# Mutating a nanobody against an EndoU-like nuclease domain

The target is a Phage-Barnase-EndoU-ColicinE5/D-RelE like nuclease 3 domain-containing protein from Eubacteriales.

Target sequence, possibly one domain of the protein: MKYIDYVPDIIESPDYVGINPNEDGTESVELIKRYRDNILVGIKLDEENGYLYVSTMHDIQEGKINRRLHSGRIKEFSVDTKENK

Starting nanobody, numbered sequentially along the chain: QVQLVESGGGLVQAGGSLRLSCAASGSILIILTMGWYRQAPGKERELVAAINIVDRTEYADSVKGRFTISRDNAKNTVYLQMNSLKPEDTAVYYCNFRLILRTGSTLSFRAYWGKGTPVTVSS

In silico complex, binder last:
């Protein structure tokens, strides 16, 4: 199964999320979900046109997830809060 | 589809406090950023405070140490605690949410603004 088949699931129920500035002043969203591999989806936001697009997608090692949690770059995302919305 | 409801504004004497609230309702997948902006007569709208999904905060220099932004994720609500108010804080305060929601069969990024809540600080 290709990573792209996981994108809807990752966006709708990520395990970890982060938001970071890009060099051009825009922002990127990082969404990470644990499967057998940990998959990261990077999303860029087009504020002028109101849409988003996937800018990167790759696996991410557990050590890197832990380092980013410690630094505050990402945070654990609660799945339960969005099921009621 | 998303609605923002602000409360907590009003008239207060200098040195006083107010707490603003803004709650979002509707079908929301992810709230990325919640924030407060203000606009005084004859001035441009300016950022007052913002908090993002990883709880990183940003404050305008003019309010640091006096205002505190916080959020309640279970209620999709952002708060602004305004202490030691000054006449210069007089403005209409607007909440702003940046979020991801489902639009038909696709996902969309949207920014929503509240209608504004007036705050008047008398000397």
């Amino acid at each position: 199964m290709k990573y792209i088949d996981y994108v809807p699931d990752i966006i709708e129920s990520p395990d970890y999320v982060g938001i970071n500035p890009n060099e051009d002043g825009t922002e990127s969203v990082e969404l990470i979900k644990r499967y057998r591999d940990n998959i990261l989806v990077g999303i860029k936001l087009d504020e002028e046109n109101g849409y988003l697009y996937v800018s990167t997608m790759h696996d991410i090692q557990e050590g890197k997830i832990n380092r980013r949690l410690h630094s505050g770059r990402i945070k654990e995302f609660s799945v339960d809060t969005k099921e009621n919305k | 589809q998303v609605q923002l409801v602000e409360s907590g504004g009003g008239l207060v004497q200098a040195g006083g406090s107010l707490r603003l609230s803004c709650a979002a309702s509707g079908s929301i997948l992810i709230i990325l950023t919640m924030g407060w902006y203000r606009q005084a007569p004859g001035k441009e709208r300016e950022l007052v405070a913002a908090i993002n999904i990883v709880d990183r905060t940003e404050y305008a220099d003019s309010v640091k140490g006096r205002f505190t932004i916080s959020r309640d994720n279970a209620k999709n609500t952002v708060y602004l605690q305004m202490n030691s108010l000054k006449p210069e804080d007089t403005a209409v305060y607007y909440c702003n949410f940046r979020l991801i929601l489902r639009t038909g069969s696709t996902l969309s990024f949207r920014a929503y603004w509240g209608k504004g809540t007036p705050v008047t600080v008398s000397s």

Every structure and outcome here comes from computation, and no affinity has been measured.

## Design 1: Val54Ile

The nanobody's Val54, in CDR2, rests against the target's Ile74 and Lys75. Val54Ile lengthens it by one carbon.

Predicted affinity decreases relative to the starting design. Ile54 reaches the target's Val17 and Gly18 and makes a backbone hydrogen bond to Lys75, but leaves Ile74. Over in CDR3, Phe109 loses its backbone hydrogen bond to the target's Gly50. In this setting, the extra bulk may disturb the fit elsewhere.

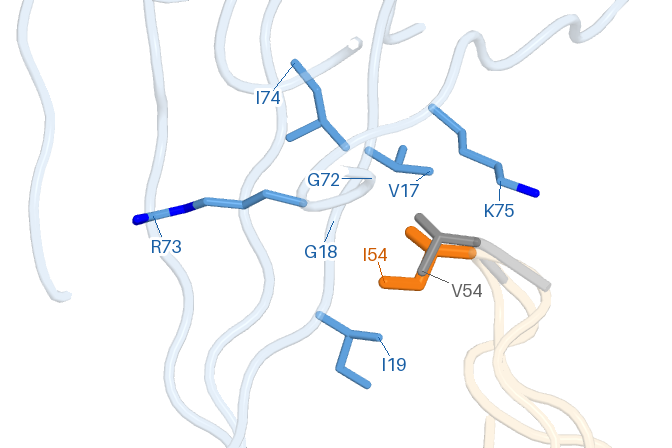
Val54Ile beside the target's Val17, Gly18, Ile74 and Lys75, with the old side chain in gray, the new one in orange and target residues in blue. These views use one predicted model apiece and draw its polar contacts as dashes; a bond that most other predictions lack is treated as absent in the text.

## Design 2: Phe109His

Phe109 lies against the target's Leu45 and Glu47, with its backbone bonded to that of Gly50. Phe109His gives it a smaller, more polar ring.

This is a poorer predicted binder than the starting design, and the model cannot place it reliably. Histidine could in principle keep the backbone bond, so the likelier problem is the loss of a hydrophobic partner for Leu45.

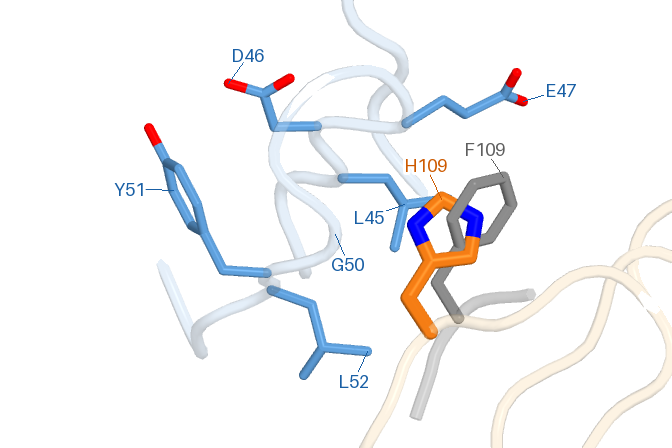
Phe109His with the target's Leu45, Glu47 and Gly50.

## Design 3: Leu29Thr, Ile53Arg, Phe109Tyr

Each CDR takes a mutation. Leu29Thr shortens a side chain touching the target's Glu12, Ile53Arg puts a charge against its Val17, Ile19 and Phe77, and Phe109Tyr adds a hydroxyl to the ring beside its Leu45 and Glu47.

The calculation strongly disfavors the combination, and no dependable binding arrangement emerges. Arginine on a hydrophobic patch is a plausible culprit, though the three effects cannot be separated.

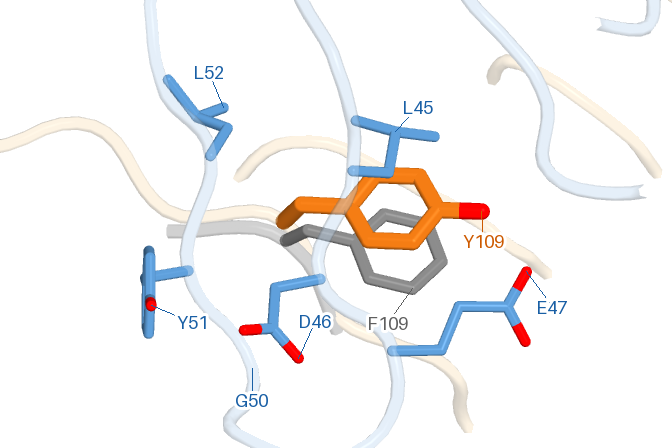
Phe109Tyr near the target's Leu45, Glu47 and Gly50, with the variant laid onto the earlier design's pose.

## Design 4: Gly26Tyr, Asn52Ala, Arg98Lys

Gly26Tyr adds a ring at a position with no steady target contact. Asn52Ala trims a CDR2 residue touching the target's Ile19, and Arg98Lys alters the CDR3 residue that forms a salt bridge with its Glu47.

Predicted binding is greatly reduced, and the nanobody's placement becomes uncertain. Lysine keeps the charge but lacks arginine's broad, flat hydrogen-bonding group. That could matter, as could the smaller side chain at 52 or the loss of glycine's flexibility.

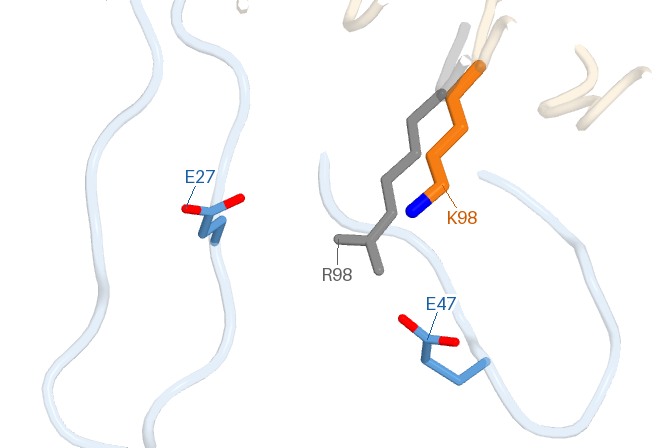
Arg98Lys with the target's Glu27 and Glu47.

## Design 5: Ser27Trp, Val54Tyr, Arg110Ser

Ser27Trp and Arg110Ser change residues that have no consistent partner on the target. Val54Tyr places an aromatic ring where valine meets the target's Ile74 and Lys75.

The modelled interface deteriorates sharply, leaving no trustworthy pose. Tyrosine may be too large for this spot, but the other mutations could also reshape their loops without touching the target.

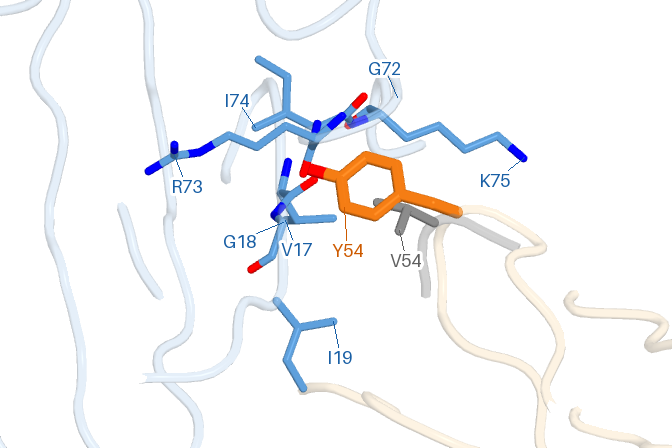
Val54Tyr near the target's Ile74 and Lys75, with the variant superposed on the earlier design's pose.

## Design 6: Ser108Pro

Ser108, in CDR3, only grazes the target's Gly50 and Leu52. Ser108Pro locks its backbone into a ring.

Predicted affinity decreases, and the model is unsure how the proteins meet. Serine offers little contact to lose, which points to a backbone effect. Proline removes an amide hydrogen and restricts the chain right beside Phe109, whose own backbone bonds to the target.

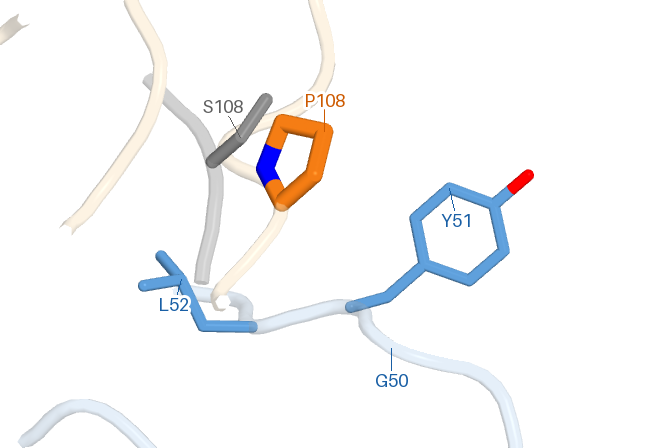
Ser108Pro beside the target's Gly50, Tyr51 and Leu52.

## Design 7: Leu107His

The starting design is still the current lead, and its Leu107 makes hydrophobic contact with the target's Ile11 and Leu52. Leu107His substitutes a polar ring.

Predicted binding is greatly improved, and this design becomes the current lead. His107 gives up Leu52 and settles along the target's helix at Pro8, Ile11 and Glu12, with a hydrogen bond to Glu12. Histidine probably suits this mixed surface because its flat ring can lie against nonpolar groups while a nitrogen serves the polar partner, which leucine's side chain cannot do.

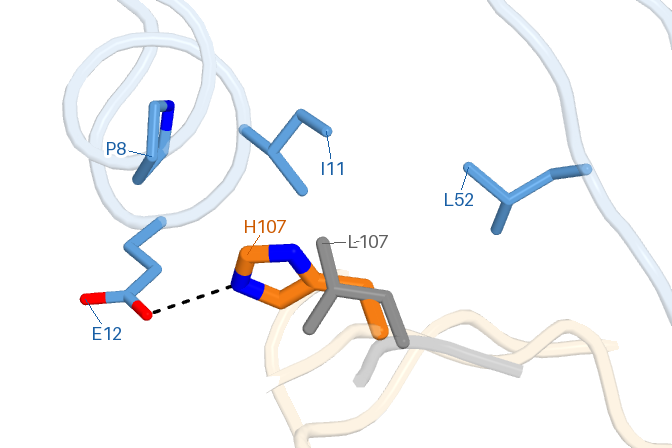
Leu107His with the target's Pro8, Ile11, Glu12 and Leu52.

## Design 8: Thr33Ser, Val54Ile, His107Ile

Thr33Ser changes a CDR1 residue with no regular target contact. Val54Ile enlarges the side chain beside the target's Ile74 and Lys75, and His107Ile replaces the ring at its Pro8, Ile11 and Glu12.

The result is a much poorer predicted binder than the current lead. Ile107 keeps only Ile11, and its hydrogen bond to Glu12 is gone. Ile54 meets Ile19 and Lys75, with a backbone bond to the latter, while Ser33 stays out of contact. The losses at 107 fit the lesson of design 7, although the other mutations may share the blame.

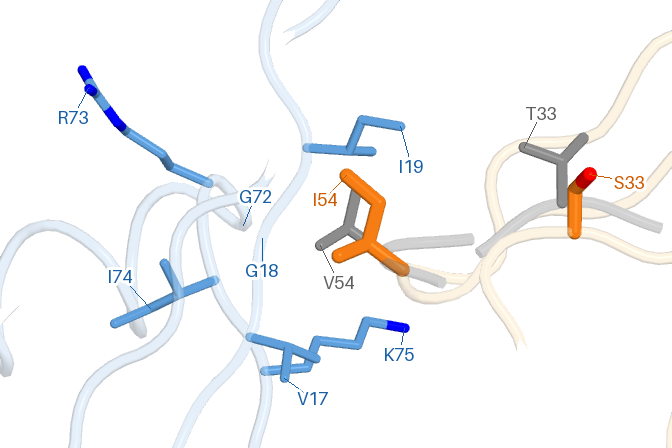
Val54Ile and Thr33Ser, shown with the target's Ile19, Ile74 and Lys75.

## Design 9: Ile100Leu, Arg102Tyr, Ser108Tyr

All three mutations fall in CDR3. Ile100Leu reshapes a contact with the target's Leu52, Arg102Tyr replaces a salt-bridge partner of its Glu12, and Ser108Tyr enlarges the residue skimming its Gly50 and Leu52.

Predicted affinity decreases steeply. Leu100 retains Leu52, and Tyr108 adds no appreciable contact. Tyr102 still touches Glu12 but has no charge to pair with it. The nanobody's Leu32 also leaves the target's Leu45, and His107 leaves Pro8. The missing salt bridge is a reasonable suspect within this wider loosening.

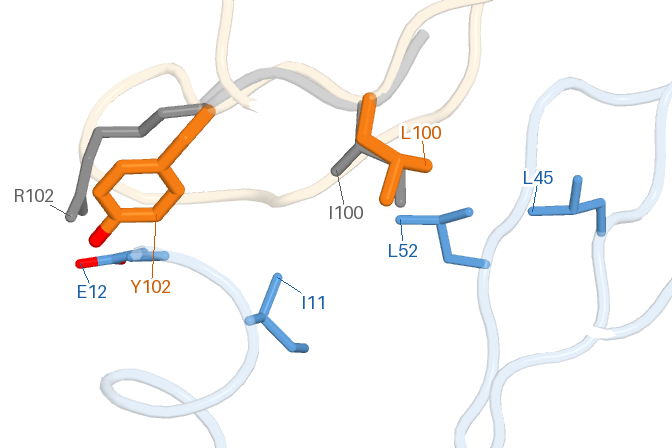
Ile100Leu and Arg102Tyr with the target's Ile11, Glu12, Leu45 and Leu52.

## Design 10: Val54Ile

Val54Ile is now made alone in the lead carrying His107, where valine still touches the target's Ile74 and Lys75.

The calculation disfavors it. Ile54 keeps both neighbors and adds the target's Ile19, so the contacts do not explain the decline. Touching more of the target does not guarantee a better prediction.

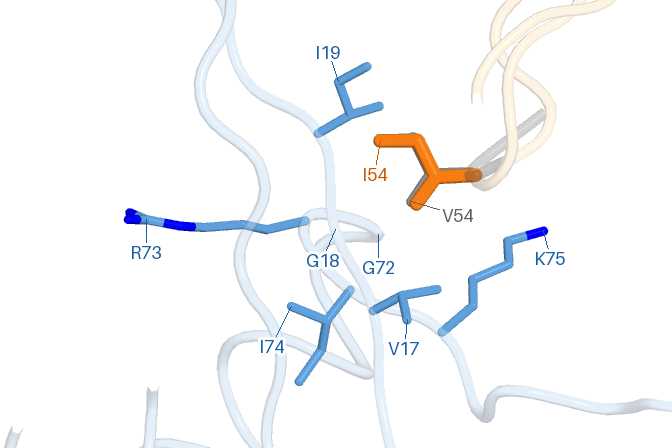
Val54Ile among the target's Ile19, Ile74 and Lys75.

## Design 11: Ser108Arg

Ser108Arg puts a long, positively charged side chain where serine brushes the target's Gly50 and Leu52.

The modelled interface improves, so the current lead now carries both His107 and Arg108. Arginine lies against the target's Gly50 and Tyr51 and hydrogen bonds to the backbone of Asn49 and Gly50. Its reach seems to be useful here, since exposed backbone carbonyls in a turn make good partners for a guanidinium group.

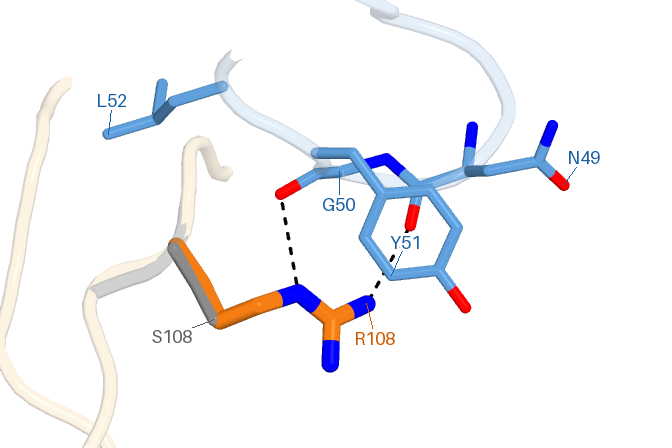
Ser108Arg with the target's Asn49, Gly50, Tyr51 and Leu52.

## Design 12: Ile53Val, Val54Ile, Thr106Ala

Ile53Val shortens the residue against the target's Val17, Ile19 and Phe77, while Val54Ile lengthens its neighbor against Ile74 and Lys75. Thr106Ala trims a CDR3 residue with no lasting target contact.

This is a better predicted binder, and all three mutations pass into the current lead. Val53 keeps Val17 and Ile19 but lets go of Phe77. Ile54 spans Ile19, Arg73, Ile74 and Lys75, and Ala106 remains uninvolved. In CDR1, Ile30 regains the contact with the target's Leu31 seen in the starting design.

Val54Ile alone was disfavored twice, so context appears to matter. Shrinking residue 53 may make room for a larger residue 54, but Thr106Ala or the presence of Arg108 could also contribute.

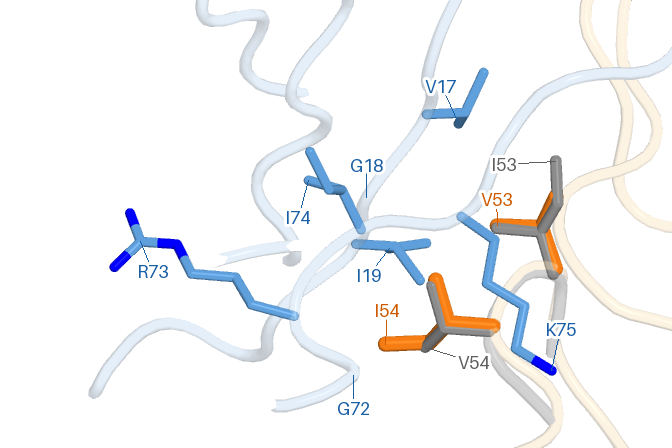
Val54Ile and Ile53Val with the target's Val17, Ile19, Arg73, Ile74 and Lys75.

## Design 13: Leu32Arg, Arg56Tyr, Arg98Tyr

Leu32Arg changes a CDR1 residue nestled among the target's Ile19, Val29 and Leu45. Arg56Tyr alters a faint contact with its Asn20, Gly72 and Arg73. Arg98Tyr replaces a side chain that now forms salt bridges with both Glu27 and Glu47.

Predicted binding is severely reduced, with no convincing model of the complex. The design brings charge into a hydrophobic cluster and removes it from an acidic site. Either might be enough to account for the result.

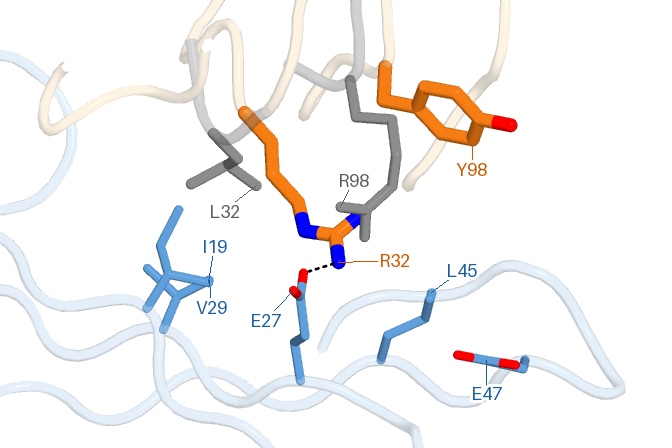
Leu32Arg and Arg98Tyr with the target's Ile19, Glu27, Val29, Leu45 and Glu47.

## Design 14: Asn52Thr

Asn52 touches the target's Ile19, as do its CDR2 neighbors Val53 and Ile54. Asn52Thr introduces a side chain that branches close to the backbone.

The modelled interface deteriorates. Thr52 itself still meets Ile19, but Val53 and Ile54 both lose it. This suggests that asparagine helps hold the loop in a shape that presents its hydrophobic neighbors to the target.

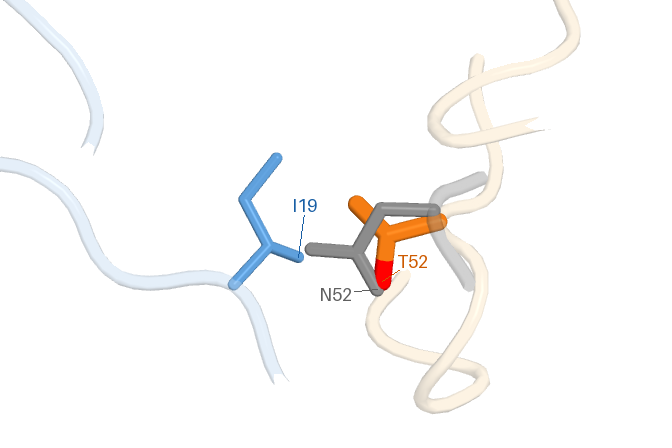
Asn52Thr beside the target's Ile19.

## Design 15: Ile28Trp, Leu29Gln, Val53Trp

Ile28Trp enlarges a residue with no stable target contact, and Leu29Gln makes the contact with the target's Glu12 polar. Val53Trp sets a double ring against its Val17 and Ile19.

The calculation disfavors this design by a wide margin, and the nanobody shifts on the target. Trp53 adds Phe77, Gln29 hydrogen bonds to the Glu12 backbone, and Trp28 lightly brushes Thr81 and Asn84. Meanwhile Ile30, Ile54 and Asp55 lose their packing against the target's Leu31, Ile19 and Lys75, respectively. The added bulk may buy local contacts at the expense of the overall fit.

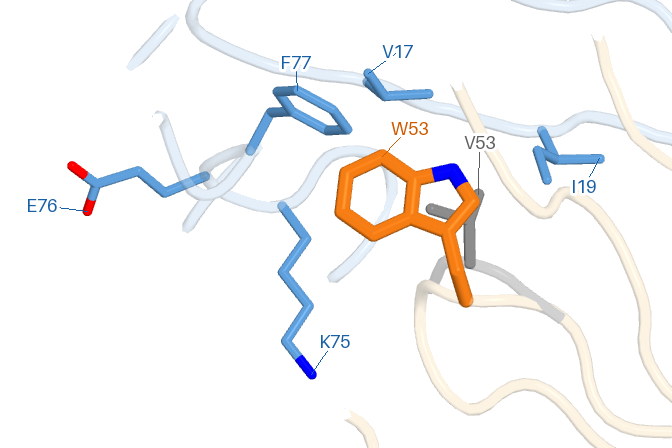
Val53Trp with the target's Val17, Ile19 and Phe77.

## Design 16: Arg108Gln

In the current lead, Arg108 rests against the target's Tyr51, without the hydrogen bonds seen in design 11. Arg108Gln makes it shorter and neutral.

Predicted affinity decreases markedly. Gln108 loses Tyr51 and only skims Gly50 and Leu52, much as serine and tyrosine did. Polarity or size alone seems insufficient, and arginine's combination of flexible reach and positive charge is probably what suits this site.

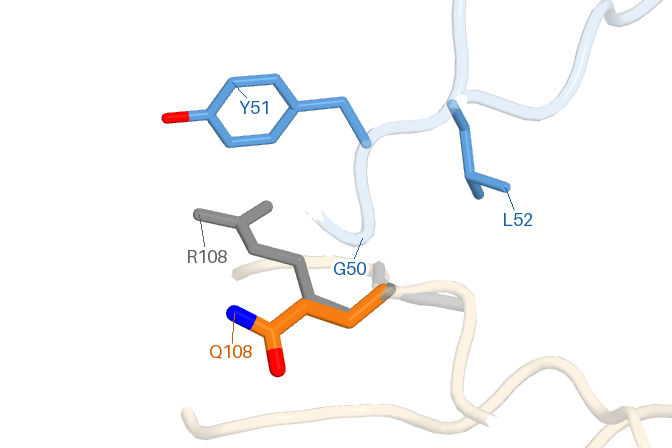
Arg108Gln beside the target's Gly50, Tyr51 and Leu52.

## What the predictions favor

Design 12 is the best overall, carrying Ile53Val, Val54Ile, Thr106Ala, Leu107His and Ser108Arg. It is a far better predicted binder than the starting design, and its interface is modelled with confidence.

Final sequence: QVQLVESGGGLVQAGGSLRLSCAASGSILIILTMGWYRQAPGKERELVAAINVIDRTEYADSVKGRFTISRDNAKNTVYLQMNSLKPEDTAVYYCNFRLILRTGSAHRFRAYWGKGTPVTVSS

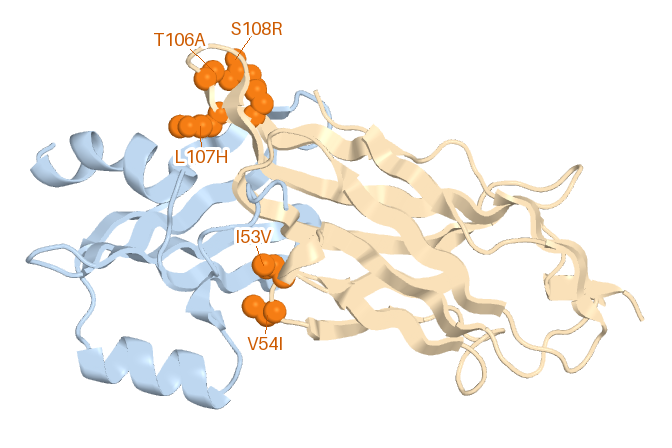
The final complex, with the target in pale blue, the nanobody in pale orange and side chains that differ from the start as orange spheres.

The clearest preferences, each isolated by a single mutation, are in CDR3. The predictions favor histidine at 107 for the target's helix at Pro8, Ile11 and Glu12, arginine at 108 for its Tyr51, and phenylalanine at 109 for its Leu45, with a backbone bond to Gly50.

The target's hydrophobic strands appear to want modest aliphatic side chains. The nanobody's Ile30 covers Leu31 and Phe77, Leu32 sits among Ile19, Val29 and Leu45, and Ile100 meets Leu52. In CDR2, Asn52 seems to support Val53 and Ile54 around the target's Ile19, though isoleucine at 54 is favored only in company with other mutations.

The favored design also matches the surrounding charges. Its Arg98 pairs with the target's Glu27 and Glu47, Arg102 with Glu12, and Asp55 with Lys75, although none of these is tested alone.

The predictions argue against proline or glutamine at 108, histidine at 109 and threonine at 52. On the weaker evidence of combined mutations, they also discourage arginine at 32 or 53, large aromatics at 53 or 54, and replacing the arginines at 98 and 102.